Interviewer: What is the target, and where does the binder sit?

Designer: It is the cyanobacterial heterocyst frequency control protein PatD, possibly just one domain of it. The site is a mostly helical surface mixing arginines with hydrophobic side chains, and the binder is a 65-residue minibinder with two helices. All structures and outcomes here are computed, not measured.

Interviewer: The target sequence is: MVLESQQQIYLTFQQSLQSFQAVYMTDRTSKLAIQPAFQTLRQIFQQQILTLDLDSLDPIEAAKVQSYHTEMNRQLRLMGMDTLFIQTAKQSTIANQRWEQVNDRLNTLIQYCNILLAG

The starting binder is: QSSRRESAERFAQRLFDALMSIASRLLNKMKKEESEGSSASSRESRESELDKLLRMAQALEEFLD

In silico complex, binder last:
């Protein structure tokens, strides 16, 4: 779906997602580590993926890739809100629900990277 | 018409990012104050402000969706 030169960027982002997911699932109580780790993930997406030049792709493929980037950006916005809501939640059941939602969003983002890498 | 929607979406995205940045900094300030023994009244005020910022960010996300 993307150029060979672009594949390394998606692989790097996918590896960052997997690293975040591993830390996230291991330490549900570590509020200090989650926000910096999430900001790093956002910075990689914003600086490396959103800045990709899609003009070299066929217009149909470029539109598909852009659609994935738009949805990935949406998932990251929702994750950002979820991680902050967890820290303000007064009820543990609500916090646990958002915790599971973040993991589901991580799995979705990893799947999008697999799709973009498939070619 | 398409251009006006795109401009509104860019503005909403920028505002969302700003609100989330403010909320994240407020949370870090609350964590630092907790380790330094801040008052319960100060913490409650900051928690209310954080929740308000996140509700505003949620509304912008719904617009962008």
């Amino acid at each position: 779906m993307v150029l060979e030169s672009q594949q390394q960027i998606y692989l790097t982002f996918q590896q960052s997602l997997q690293s975040f997911q591993a830390v996230y699932m291991t330490d549900r109580t570590s509020k200090l580590a989650i926000q910096p780790a999430f900001q790093t993930l956002r910075q990689i997406f914003q600086q490396q993926i959103l800045t990709l030049d899609l003009d070299s792709l066929d217009p149909i493929e470029a539109a598909k890739v852009q659609s994935y980037h738009t949805e990935m950006n949406r998932q990251l916005r929702l994750m950002g809100m979820d991680t902050l809501f967890i820290q303000t939640a007064k009820q543990s059941t609500i916090a646990n629900q958002r915790w599971e939602q973040v993991n589901d969003r991580l799995n979705t983002l990893i799947q999008y990277c697999n799709i973009l890498l498939a070619g | 018409q398409s251009s006006r929607r795109e401009s509104a979406e860019r503005f909403a995205q920028r505002l969302f990012d700003a609100l989330m940045s403010i909320a994240s900094r407020l949370l870090n300030k609350m964590k630092k104050e907790e380790s330094e023994g801040s008052s319960a009244s100060s913490r409650e005020s900051r928690e209310s402000e954080l929740d308000k910022l996140l509700r505003m960010a949620q509304a912008l996300e719904e617009f962008l969706d």

Each mutant is compared with the working design, the best so far, and replacements always name binder residues. What does F11R do?

Designer: It is predicted to destabilize the complex. Neither phenylalanine nor arginine at this first-helix position keeps a steady contact with the target, so the interface doesn't explain the result.

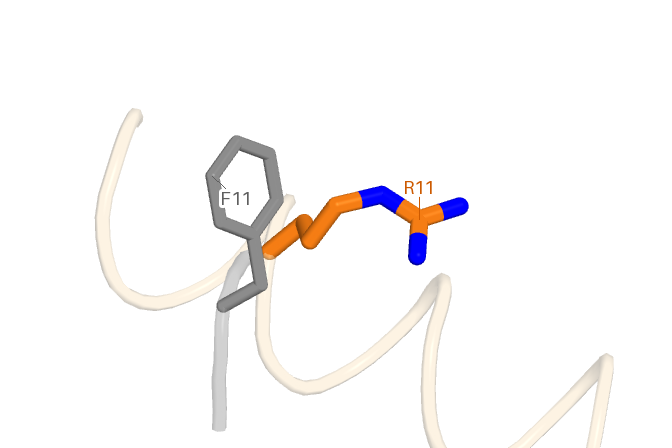
F11R, with no target residue near enough to draw; in close-ups the old side chain is gray, the new one orange and target residues blue. Each close-up shows one of several predicted models, with close polar atoms joined by dashes; the text counts only contacts that most of the models share.

Interviewer: How about D17I+K31Q+R55F+Q58K?

Designer: The calculation strongly disfavors it and finds no reliable placement. In the working design, D17 forms a salt bridge with target R42, the binder's K31 touches the target's K31, L32 and Q87, and Q58 rests on target M81. R55 has no steady partner. Isoleucine cannot keep the salt bridge, but the cost can't be assigned to one replacement.

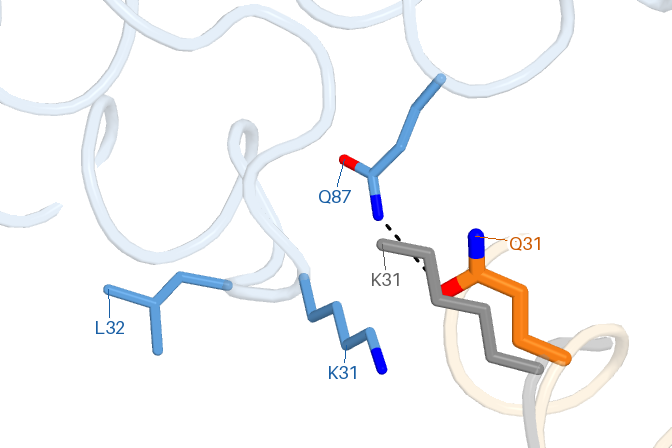
Binder K31Q with target K31, L32 and Q87.

Interviewer: And Q13R+F16Y+D51M+L64I?

Designer: That is expected to hurt badly, leaving the binding mode uncertain. Three of the original residues meet target R77: Q13 by a hydrogen bond, F16 and L64 by packing. D51 makes no lasting contact. Disturbing so much around one arginine may be the trouble.

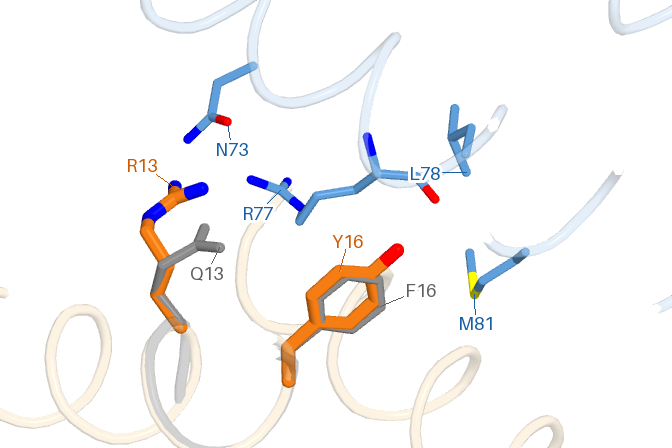
F16Y and Q13R laid onto the earlier pose, with target N73, R77, L78 and M81.

Interviewer: What happens with L27K+L54K+Q58F+E61D?

Designer: It is predicted to destabilize the complex greatly, and no convincing arrangement emerges. Lysines replace leucines that lay against target Q87, L84 and F85. The contact of Q58 with target M81 is altered too, and the acid pairing with target R77 is shortened. Any of these could contribute.

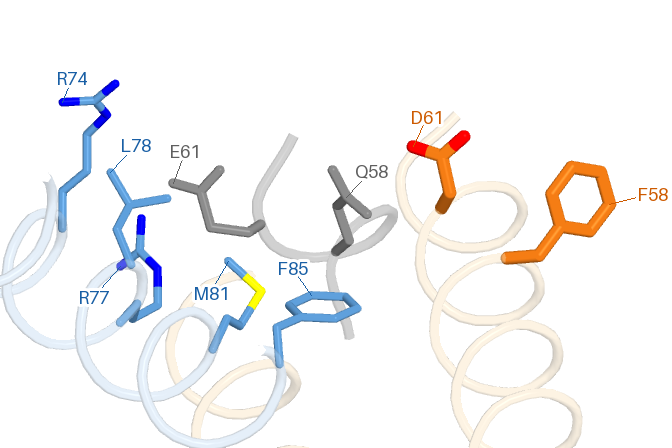
E61D and Q58F laid onto the earlier pose, with target R74, R77, L78, M81 and F85.

Interviewer: What about D65Q alone?

Designer: It is disfavored by the calculation. D65, the binder's last residue, forms a salt bridge with target R74, whereas neutral glutamine only grazes that arginine. Losing the charge pair probably accounts for the setback in this design.

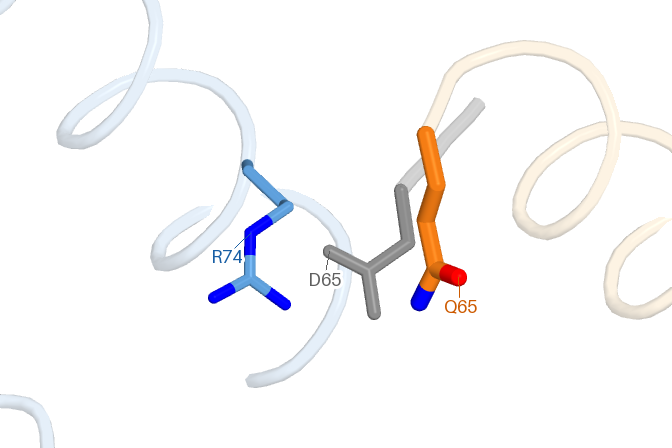
D65Q with target R74.

Interviewer: How does A57S fare?

Designer: It is predicted to stabilize the complex greatly, and it becomes the working design. In the second helix, alanine only brushed target M81, while serine sits against target F85, and the whole binder shifts. Binder E9 gains a hydrogen bond to target N73 and a salt bridge with R77, and binder F16 reaches target F38. Binder M20 loosens from target G80, M81 and L84. The gain may come from this reseating, though the contacts don't show why one added hydroxyl causes it.

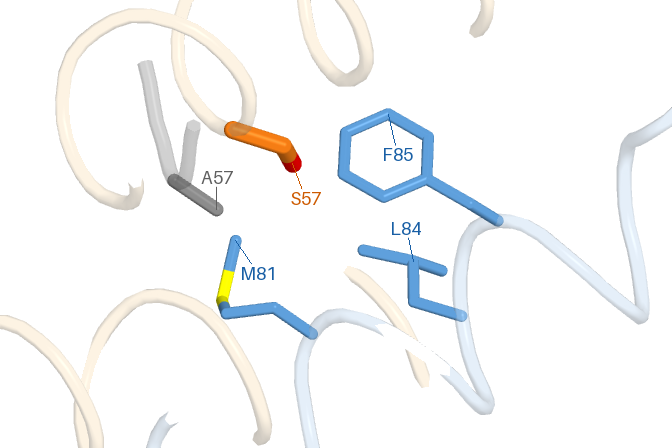
A57S, with the old binder laid onto the new pose, beside target M81, L84 and F85.

Interviewer: On that background, what does A12G+L19V+A23K+L64Y do?

Designer: The calculation weighs heavily against it and cannot settle on a pose. Before the change, A12 skims target R77, L19 rests on target M81, A23 on target L84, and L64 on target R77 and M81. Glycine tends to weaken helices, and lysine puts a charge by a hydrophobic patch, but neither is tested separately.

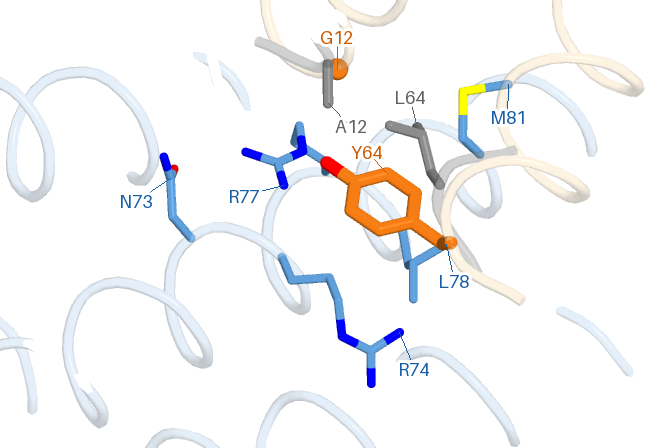
L64Y and A12G laid onto the earlier pose, with target N73, R74, R77, L78 and M81.

Interviewer: And L54K by itself?

Designer: It is expected to hurt. Leucine packs against target F85 and T88. Lysine keeps T88 and hydrogen-bonds to its backbone, but gives up F85. Although binder M20 regains target L84, the new contacts apparently don't make up for less cover on the aromatic ring.

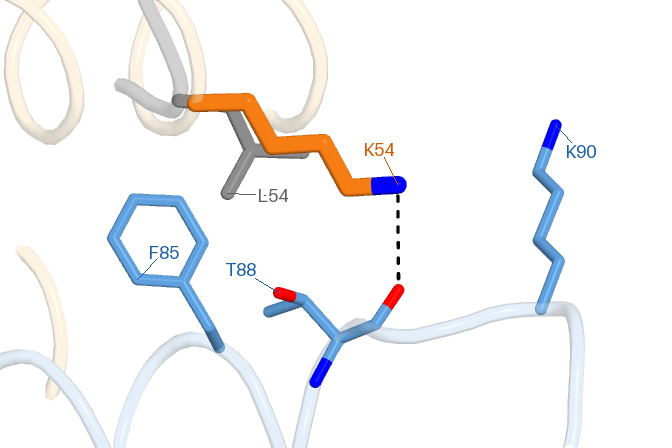
L54K with target F85, T88 and K90.

Interviewer: What comes of E9Y+R10D+S24L+D65Q?

Designer: A large destabilization is predicted, with no trustworthy docking. The mutant removes two acids, E9 and D65, that paired with target R77 and R74, while R10 and S24 had no steady partners. Losing both salt bridges is a plausible cause.

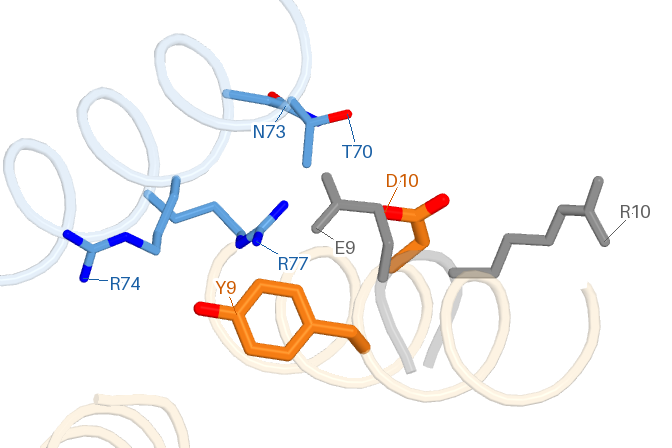
E9Y and R10D laid onto the earlier pose, with target T70, N73, R74 and R77.

Interviewer: How about Q13M+L27M+S57K+L64F?

Designer: It is strongly disfavored by the calculation, and its position on the target is unresolved. Methionine cannot reproduce the hydrogen bonds from Q13 to target N73 and R77. Larger side chains replace S57, against target F85, and L64, against target R77 and M81, so crowding is also possible. L27 had only glancing contacts.

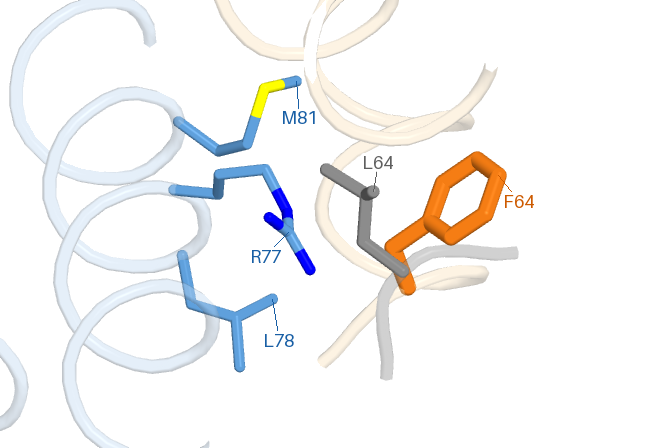
L64F laid onto the earlier pose, with target R77, L78 and M81.

Interviewer: What does the single replacement A12K do?

Designer: It is expected to hurt severely, and the model can no longer place the binder with confidence. Alanine just reaches target R77. A long, positive side chain there would probably crowd or repel the arginine, so even a faint contact can restrict what fits.

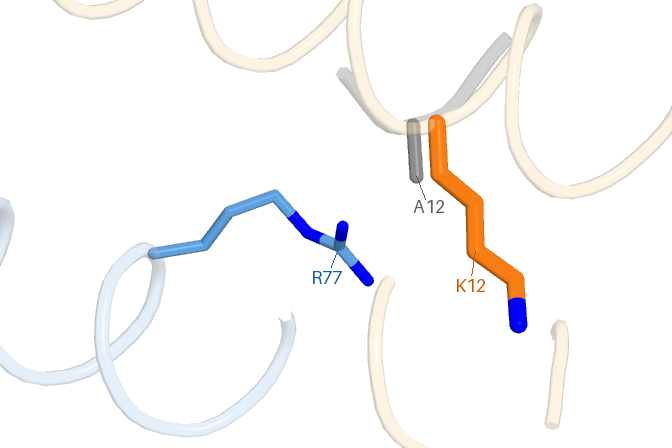
A12K with target R77.

Interviewer: And A12Q+D17Q+L27H+L54A?

Designer: The complex is predicted to be far less stable, with no dependable pose. The mutant adds bulk beside target R77, removes the charge pairing with target R42, and trims the leucine on target F85 and T88. Histidine also replaces a leucine skirting target L84, Q87 and T88. These effects can't be separated.

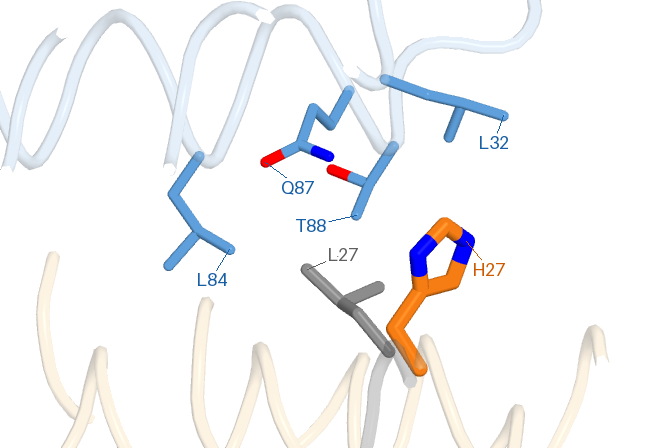
L27H laid onto the earlier pose, with target L32, L84, Q87 and T88.

Interviewer: What about M20K+L54Y+E61D+L64M?

Designer: The calculation disfavors it sharply and offers no credible arrangement. In the working design, E61 lies on target M81 and pairs with target R98, despite the like charge of target D82 nearby. Aspartate may fall short of R98. However, M20K also puts a charge near target M81 and L84, and both leucine replacements alter existing packing.

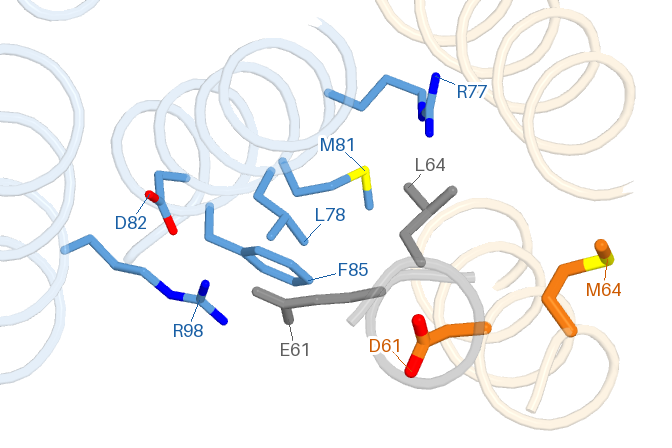
E61D and L64M laid onto the earlier pose, with target R77, L78, M81, D82, F85 and R98.

Interviewer: How does Q13R do alone?

Designer: It is predicted to destabilize the complex greatly, leaving the placement in doubt. Glutamine hydrogen-bonds to target N73 and R77 and lies along R77. Arginine likely disrupts that fit by bringing one positive charge up to another.

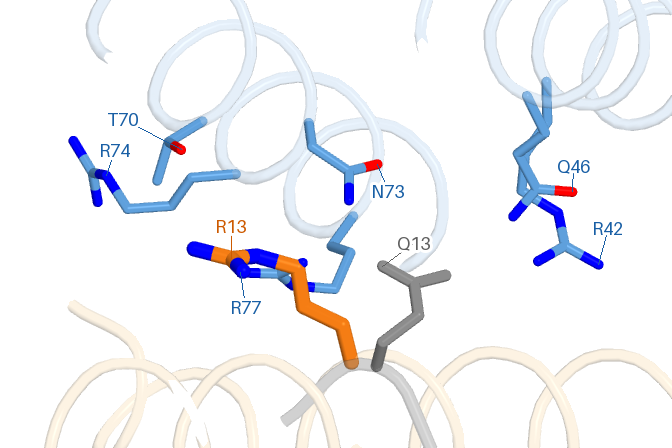
Q13R laid onto the earlier pose, with target R42, N73, R74 and R77 among its neighbours.

Interviewer: What happens with S24L+L54K+Q58L+D65Q?

Designer: This combination is favored by the calculation, and all four replacements join the working design. L24 packs against target Q35, where serine had no steady contact. K54 trades target F85 for a hydrogen bond to the backbone of target T88, while L58 takes over glutamine's contact with F85. Q65 swaps the salt bridge with target R74 for a backbone hydrogen bond. Elsewhere, binder M20 regains target G80 and binder L64 leaves target M81.

Interviewer: How does that square with L54K and D65Q on their own?

Designer: Each was disfavored alone, so context seems to matter. Leucine at 58 may cover F85 well enough to free position 54, and L24 adds contact area, but no mutant isolates either.

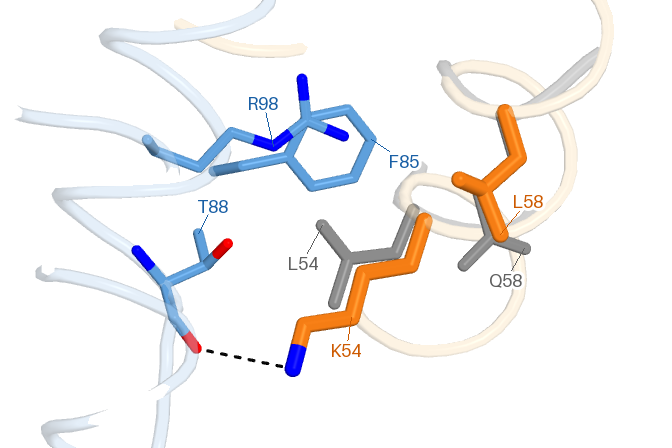
L54K and Q58L with target F85, T88 and R98.

Interviewer: From there, what does A23I+E47Y+L53I+L64F do?

Designer: It is expected to hurt a great deal, and no clear binding mode remains. Tyrosine removes the salt bridge from E47 to target K90. Bulkier residues replace A23 against target L84 and L64 against target R77, while L53 had only grazed L84. Lost charge pairing or crowding could be responsible.

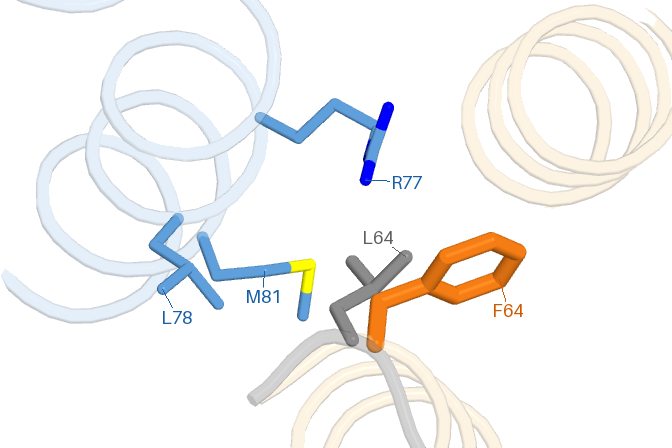
L64F with target R77, L78 and M81.

Interviewer: And Q13R on this working design?

Designer: The calculation strongly disfavors it here too. Arginine still lies against target R77, but like charges replace the hydrogen bonds to N73 and R77. The binder shifts: E9 loses both those partners and F16 leaves target F38. Binder D17 picks up target R77 and binder M20 gains target M81 and L84, apparently without compensating. This supports the repulsion explanation.

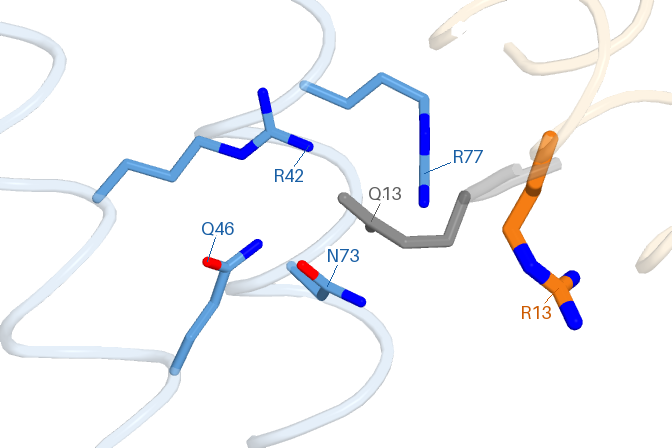
Q13R with target R42, Q46, N73 and R77.

Interviewer: How about L27M+E47N+L50I+E61R?

Designer: The prediction is a much less stable complex. M27 packs against target L32, Q35 and P36, and I50 keeps target T88, but N47 loses the salt bridge to target K90. R61 pairs with target D82 while facing the like charge of R98, its former partner. Binder M20 gains target F38, Q39 and R42, yet binder E9, A23 and L24 lose target N73, L84 and Q35, respectively. The new contacts seem a poor trade.

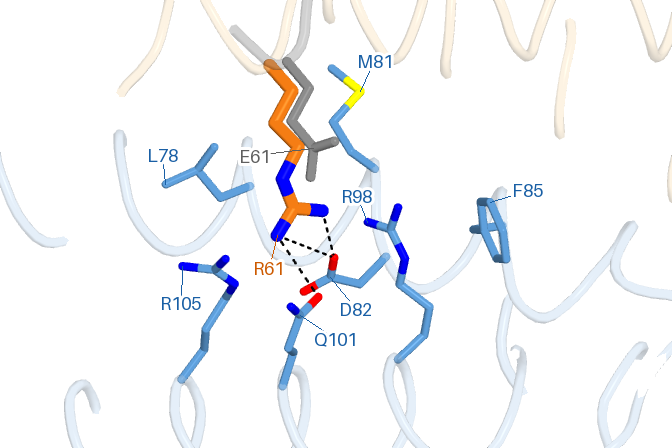
E61R with target M81, D82 and R98 among its neighbours.

Interviewer: What does E47N+L53F+K54R+E61A do?

Designer: It is expected to hurt substantially. R54 keeps the target T88 contacts and adds F85, while F53 has no steady partner. N47 only brushes target K90, and A61 gives up target M81 and R98. Binder M20 and L27 gain packing, but binder L64 leaves target R77. The two missing salt bridges are a likely, though unproven, cause.

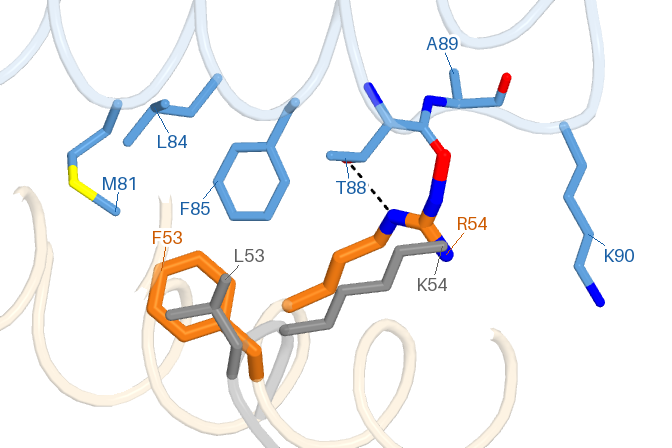
K54R and L53F with target L84, F85 and T88 among their neighbours.

Interviewer: Which design comes out best overall?

Designer: The one carrying S24L+L54K+A57S+Q58L+D65Q. The calculation favors it strongly over the start and models its interface confidently.

Its sequence is: QSSRRESAERFAQRLFDALMSIALRLLNKMKKEESEGSSASSRESRESELDKLKRMSLALEEFLQ

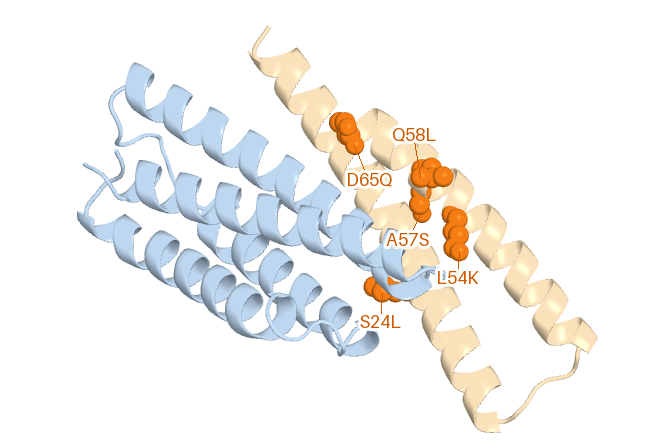
The final complex, with the target pale blue, the binder pale orange and side chains that differ from the start as orange spheres.

Interviewer: So what does this target want from a binder?

Designer: The predictions favor acidic or neutral polar partners around target N73 and R77, supplied by binder E9 and Q13. They also favor keeping the acids at binder 17, 47 and 61, which face target R42, K90 and R98, though those are only changed in combinations.

The hydrophobic middle is covered by binder F16, L19 and L60 on target M81, A23 on target L84, and small S57 with L58 on target F85. Serine at 57 is the one replacement favored on its own. Around them, binder L24 meets target Q35, L50 meets target T88 and L64 meets target R77. K54 and Q65 are favored only alongside L24 and L58.

The predictions argue against uncovering target F85 or dropping salt bridges without compensation, and most clearly against a long, positive side chain at binder position 12 or 13, beside target R77.